# Binding Immunity protein 63 domain-containing protein

The target is Immunity protein 63 domain-containing protein from Photorhabdus.

Target sequence: MNISNMLDNYEIQKERNKKLPFENIYAEIRKILNAYDIPMNSFALGIPDCDERYCLHVEDGLWVTYFSERGIRSGLCIFCNVHDAVNFFIWFLLKDKLPEISWKSIDLFKNT

Starting minibinder: SPPPLTAEERQALIDFVLAIARRRYGPVEILERIDEGDVVTMRLRSEDGHEAFVIIDFAKWYQ

Backbone model:
């Protein structure tokens, strides 16, 4: 892969991110978190700056995770791909229940 | 799997992601960079003192 291809893919991915069925990704996340009894009101998916919640969404073609409190984003992490962002998000919410997992070991979005 | 990115390609990707972050969050300073295998983590600080982490996994860039 060369730099020109990466830039072209970024512009295409940015437009596709606007049209991606994020509901499928978010539904899978909710399914997993619900199976471990994580309260639905402790996180937000696709909703920026949702107060008192751990948030996951896309901004400017990059995936972001953070805890939102009174307009402040704490622990902000920025990821270039969806699989890492989702794995980190799920890991952060499950780490107290499943302390043996690491965010790199959760691979929920293998190629289909 | 695809061949590993060269050092030049990795730096170009880092620069690309930092450009996006700076476009969104304004000027940022890199406080720390940690390279561990195919993963680079950078701790950033904005002009108003907020911190963020950028995480790039070079093995997964085009997945």
């Amino acid at each position: 892969m060369n730099i020109s291809n990466m830039l072209d893919n970024y512009e295409i991915q940015k437009e596709r991110n606007k049209k991606l069925p994020f509901e499928n990704i978010y539904a899978e996340i909710r399914k997993i978190l619900n199976a471990y009894d994580i309260p639905m009101n402790s996180f937000a998916l696709g909703i920026p700056d949702c107060d008192e919640r751990y948030c996951l969404h896309v901004e400017d073609g990059l995936w972001v995770t953070y805890f939102s409190e009174r307009g402040i984003r704490s622990g902000l992490c920025i990821f270039c791909n969806v699989h890492d962002a989702v794995n980190f998000f799920i890991w952060f919410l499950l780490k107290d229940k499943l302390p043996e997992i690491s965010w790199k070991s959760i691979d929920l979005f293998k190629n289909t | 799997s695809p061949p590993p990115l060269t050092a030049e390609e990795r730096q170009a990707l880092i620069d690309f992601v930092l450009a996006i972050a700076r476009r969104r969050y304004g000027p940022v300073e890199i406080l720390e960079r940690i390279d561990e295998g195919d993963v680079v983590t950078m701790r950033l600080r904005s002009e108003d003192g907020h911190e963020a982490f950028v995480i790039i996994d070079f093995a997964k860039w085009y997945q």

All structures and binding outcomes here are computed predictions, not laboratory measurements.

## The binder's first helix and third strand

Y25L+D57K is predicted to impair binding severely. In the starting binder, helix residue Tyr25 hydrogen-bonds to target Glu59 and Arg73 and rests against Leu76 and Ile78. Strand residue Asp57 forms a salt bridge with target Lys104, despite lying near the similarly charged Asp84. The mutant cannot be placed reliably on the target. Leucine lacks tyrosine's hydroxyl and lysine reverses a charge, so either change could be responsible.

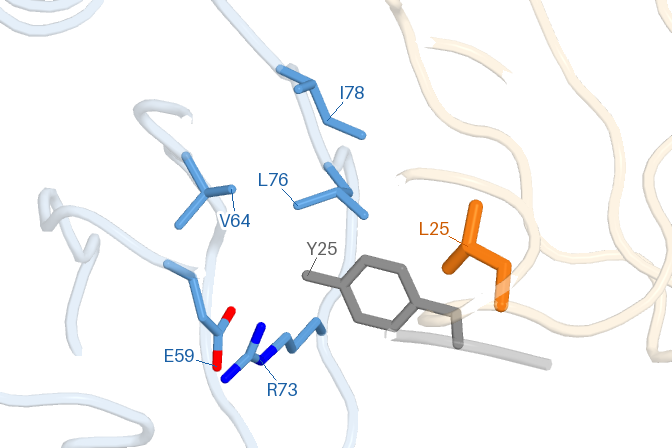
Y25L with target Glu59, Val64, Arg73, Leu76 and Ile78, showing the old side chain in gray, the new in orange and target residues in blue. In every panel, a dashed line is a polar contact in that particular model; the text follows the consensus of the predictions, so the two can differ.

F16K leaves predicted affinity essentially unchanged. The binder's Phe16 lies against target Leu7 and Tyr10, whereas lysine finds no lasting partner. The binder shifts, also losing contacts with target Ile3 and Met6, which suggests that this patch contributes little. The starting design remains the current lead.

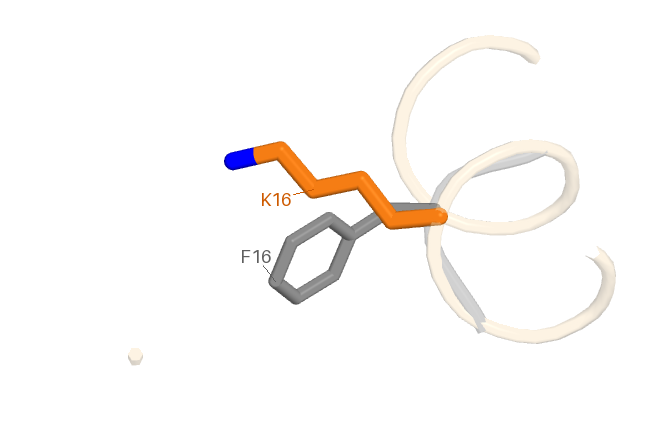
F16K, with the old binder laid onto the new pose and no target residue near enough to draw.

With V17A+I56L, predicted affinity increases greatly. Binder position 17, on the helix, only grazes the target as either valine or alanine. On the strand, Ile56 touches target Cys80, while Leu56 reaches Phe79 as well. The binder also shifts: its Ile20 meets target Glu59 and Ile78 and its Glu9 hydrogen-bonds to target Asn9, while some helix contacts disappear, including Tyr25's bond to target Glu59. A smaller helix residue and a differently branched strand residue may together allow a closer fit. This mutant becomes the current lead.

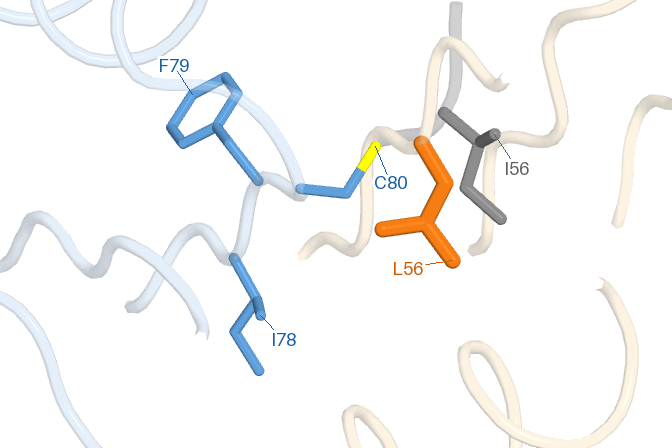
I56L with target Ile78, Phe79 and Cys80.

## The paired strands and their neighbors

A17F+R24H+I55K+L56F sharply decreases predicted affinity. In the current lead, Ile55 pairs its backbone with target Ile78 and nestles against Cys77, Phe79 and Trp103, a hydrophobic setting that probably suits lysine poorly. The mutant also enlarges binder residues 17 and 56 and removes Arg24, now salt-bridged to target Asp49. No dependable complex emerges, and the effects cannot be separated.

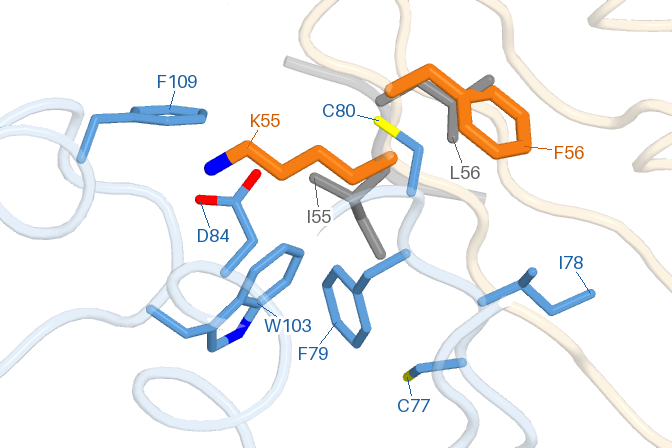
I55K and L56F with target residues including Cys77, Ile78, Phe79, Cys80 and Trp103.

A52I+Y62K is predicted to impair binding. The binder's Ile52 keeps alanine's contact with target Leu76 and adds Ile78, but its Ile55 loses target Cys77. In the binder's terminal loop, Tyr62 contacts target Arg16 through packing and a backbone hydrogen bond, and lysine retains neither. Either change could account for the decline; an added hydrophobic contact does not guarantee a gain.

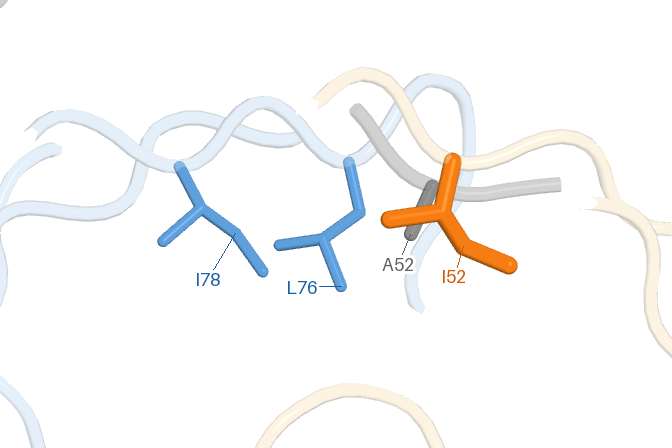
A52I with target Leu76 and Ile78.

L56V alone causes a large decrease in predicted affinity. The binder's Leu56 spans target Phe79 and Cys80, and with valine the binding arrangement becomes uncertain. Valine is hydrophobic and generally comfortable in strands, but it is shorter, so this position seems to require reach.

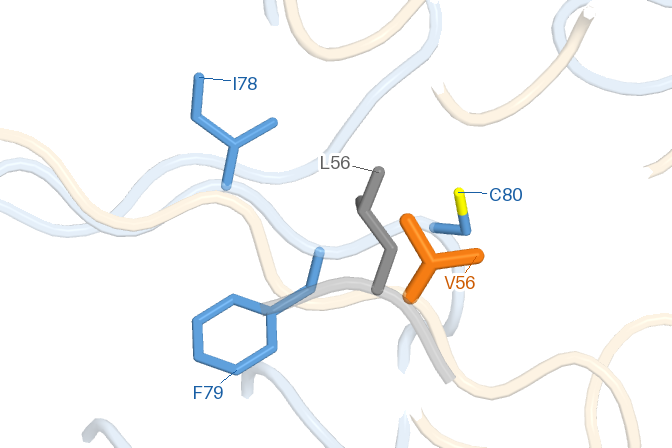
L56V with target Ile78, Phe79 and Cys80.

Predicted affinity also decreases steeply with A52Y+F53K. The binder's Ala52 touches target Leu76, while its Phe53 makes backbone hydrogen bonds to target Leu76 and Ile78 and covers Cys77. The mutant has no trustworthy placement. Tyrosine may crowd the paired strands, or lysine may be a poor substitute for the nonpolar ring.

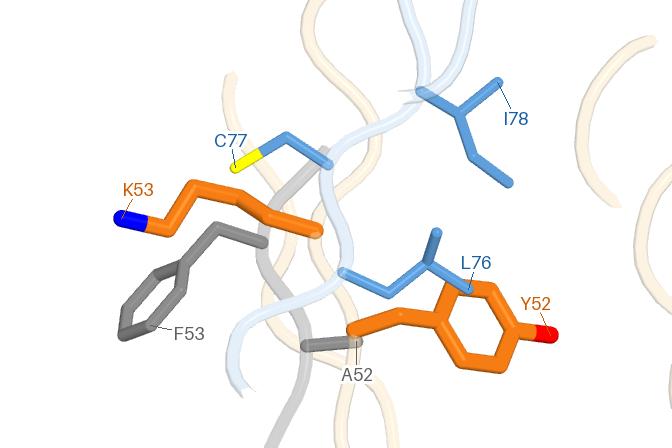
F53K and A52Y with target Leu76, Cys77 and Ile78.

R23K+F53W+D57K+W61L is predicted to impair binding greatly. In the current lead, Arg23 forms salt bridges with target Glu59 and Asp60, Phe53 lies on the paired strand, and Trp61 leans on target Gln13 and Cys80. Lysine at binder position 57 could relieve repulsion from target Asp84, but any benefit may be overwhelmed by the other changes. The modelled complex is too uncertain to tell.

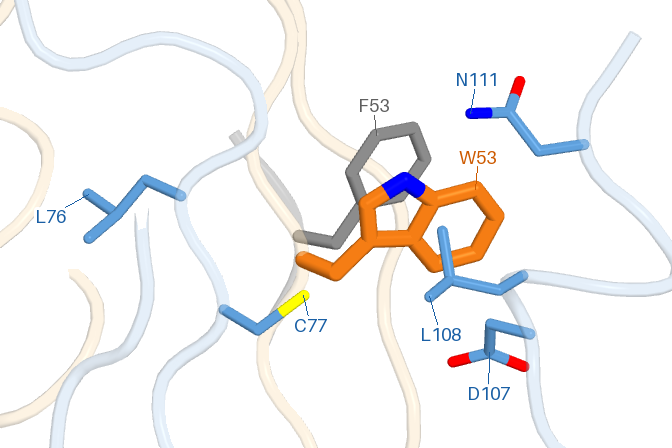
F53W with target Leu76, Cys77, Asp107, Leu108 and Asn111.

For R23Q+Y25Q+A52R+Q63K, predicted affinity decreases sharply, and no clear binding mode remains. The binder gives up Arg23's charge beside target Glu59 and Asp60, and Tyr25's ring beside target Leu76. Its Ala52, also against that leucine, becomes bulky and charged. These are likelier causes than the replacement of its Gln63, which only brushes the target.

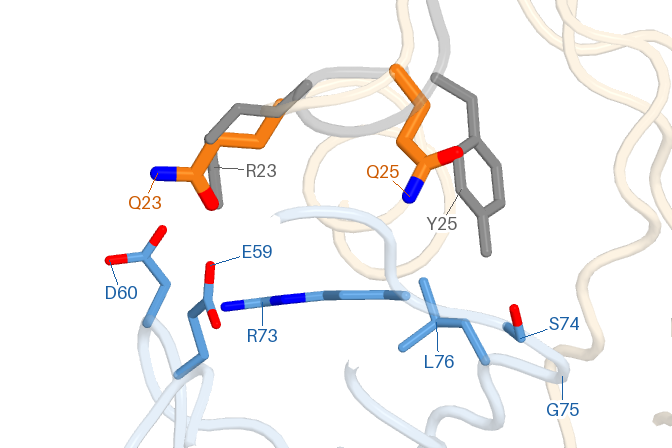
R23Q and Y25Q with target Glu59, Asp60, Arg73, Ser74, Gly75 and Leu76.

F53V+D57E decreases predicted affinity. The binder's Val53 preserves the backbone hydrogen bonds, but both it and Ile55 lose contact with target Cys77. Its Glu57 gains a salt bridge to target Lys104 while pressing against the negative Asp84. Thinner packing or charge repulsion could explain the loss, and strand pairing alone appears insufficient.

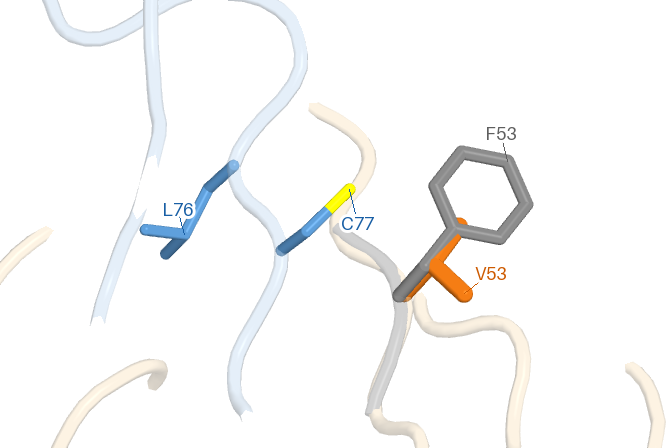
F53V with target Leu76 and Cys77.

L13M+V54E+L56V+K60Q is predicted to impair binding severely, leaving no credible complex. In the current lead, Leu13 touches target Tyr10, Val54 sits against target Ile78, and Lys60 forms a salt bridge with target Asp84. L56V is already damaging alone, so this mutant says little about the other changes, although a charge beside isoleucine and a lost salt bridge both look unfavorable.

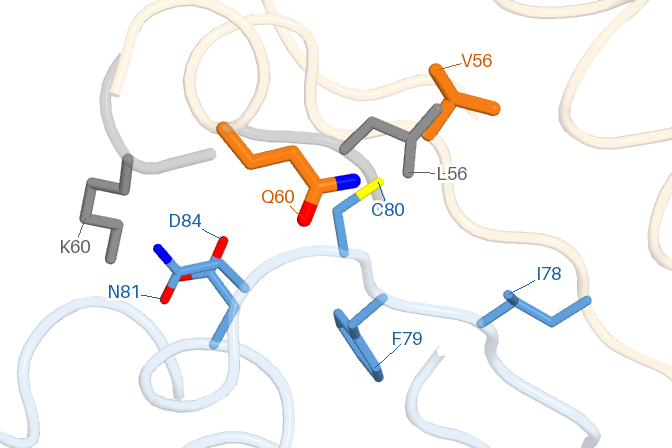
K60Q and L56V with target Ile78, Phe79, Cys80, Asn81 and Asp84.

## The helix end, strand center and terminal loop

With Y25L alone, predicted affinity decreases. The current lead's Tyr25 hydrogen-bonds to the backbone of target Arg73 and lies against Leu76; leucine scarcely reaches Arg73. Other contacts go too, including binder Leu56 with target Phe79 and binder Arg24 with target Asp49. Tyrosine's length and polar tip may help seat the whole binder.

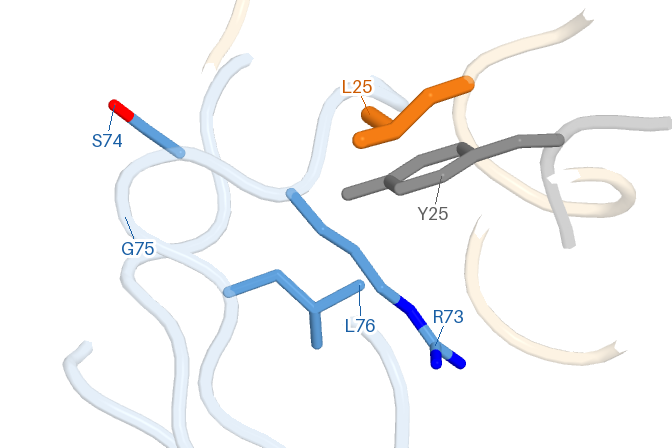
Y25L with target Arg73, Ser74, Gly75 and Leu76.

V54S brings a large decrease in predicted affinity. The binder's Val54 packs against target Ile78, which the smaller, polar serine only skims. A regained contact between binder Phe16 and target Leu7 does not compensate. The middle of this strand probably needs nonpolar bulk, and valine's preference for strands may also matter.

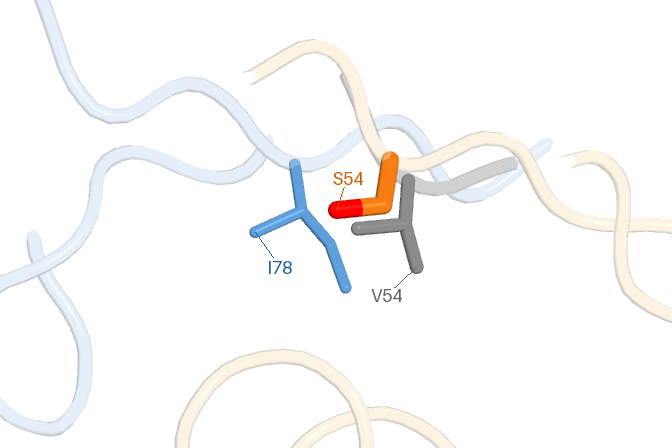
V54S with target Ile78.

Y62F has no appreciable effect on predicted affinity. The binder's loop loses its packing and backbone hydrogen bond with target Arg16, and phenylalanine only lightly meets target Gln13. Those tyrosine contacts therefore seem dispensable. The current lead still carries just V17A+I56L.

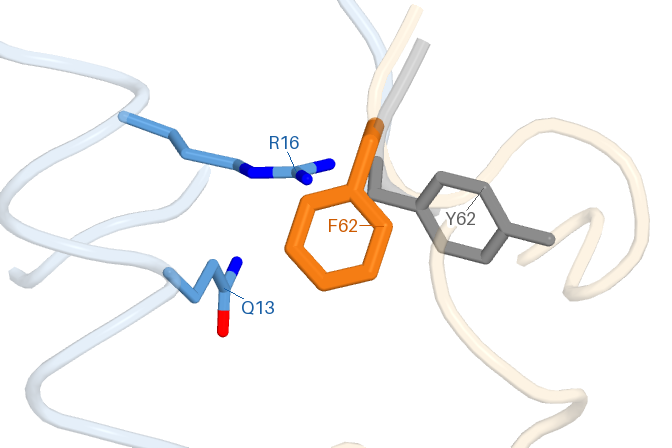
Y62F with target Gln13 and Arg16.

## Around target Arg73 and Leu62

R24E is predicted to improve binding greatly. On the binder's helix, Arg24 forms a salt bridge with target Asp49 but lies against the positive Arg73. Glutamate gives up that bridge, forms one with target Arg73 and hydrogen-bonds to its backbone. Turning repulsion into attraction is the likely reason for the gain, and this mutant becomes the current lead.

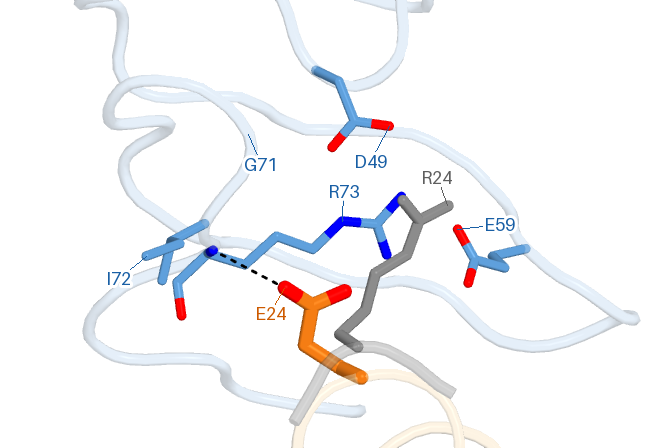
R24E with target Asp49, Glu59, Gly71, Ile72 and Arg73.

Predicted affinity decreases steeply with I20V+E24Y+L56D+Q63Y. The changes shorten binder Ile20 beside target Leu62 and Ile78, remove the salt bridge to target Arg73, and put a charge where binder Leu56 meets target Phe79 and Cys80. Any of these could hurt, while binder Gln63 is peripheral. The mutant's own contacts cannot be modelled reliably.

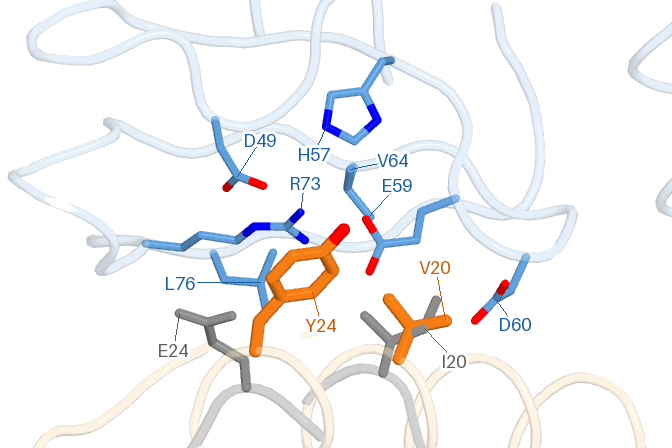
E24Y and I20V laid onto the earlier design's pose, with target residues including Asp49, Glu59, Asp60, Val64 and Arg73.

F16R+E24Q+L56F+W61Y increases predicted affinity. Where binder Phe16 touches target Tyr10, arginine instead meets target Asp60 and Leu62 and hydrogen-bonds to the Asp60 backbone. Binder Phe56 keeps target Phe79 and Cys80 and adds Leu62 and Ile78, although binder Val54 loses its Ile78 contact. The binder's Gln24 stays against target Arg73 without the salt bridge or hydrogen bond, and its Tyr61 keeps target Cys80 but not Gln13.

The new contacts plausibly outweigh these losses, though no change is isolated. L56F also appears in the unfavorable mutant containing I55K, so a combination's result need not describe each member. All four changes are carried forward.

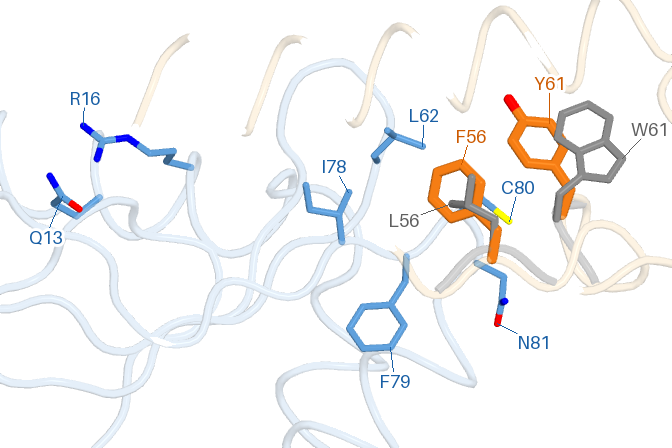
L56F and W61Y with target Gln13, Arg16, Leu62, Ile78, Phe79, Cys80 and Asn81.

## The whole interface

The best design is F16R+V17A+R24Q+I56F+W61Y relative to the start, with far higher predicted affinity and a confidently modelled interface.

Final sequence: SPPPLTAEERQALIDRALAIARRQYGPVEILERIDEGDVVTMRLRSEDGHEAFVIFDFAKYYQ

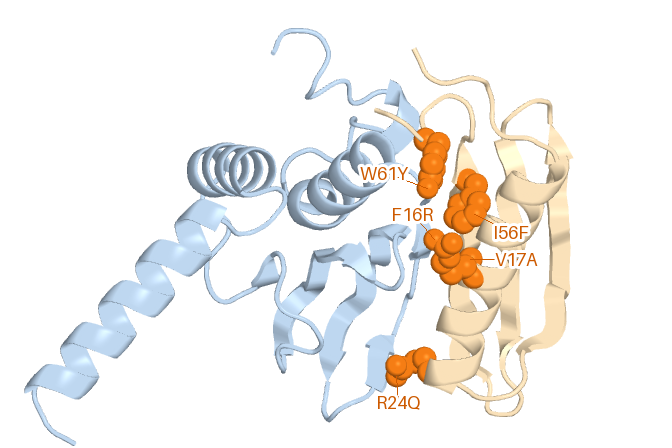
The final complex, with the target pale blue, the binder pale orange and side chains that differ from the start as orange spheres.

The predictions favor a binder strand that pairs with target Leu76 and Ile78 and covers the surrounding surface with hydrophobic side chains. On the binder, that means Phe53, Val54, Ile55 and leucine or phenylalanine at 56. Serine at 54 and valine at 56 are each costly alone. Charges within this stretch and larger residues at 52 also look unfavorable, although they appear only in combinations.

On the binder's helix, the predictions favor Tyr25 and glutamate or, in combination, glutamine at 24, avoiding a positive charge beside target Arg73. Less directly, they support a small Ala17, a nonpolar Ile20, and arginines at 16 and 23 facing the target's Glu59 and Asp60 region. In the binder's loop, Lys60 retains its salt bridge to target Asp84 and an aromatic residue at 61 covers target Cys80, while the hydroxyl at binder position 62 appears unnecessary.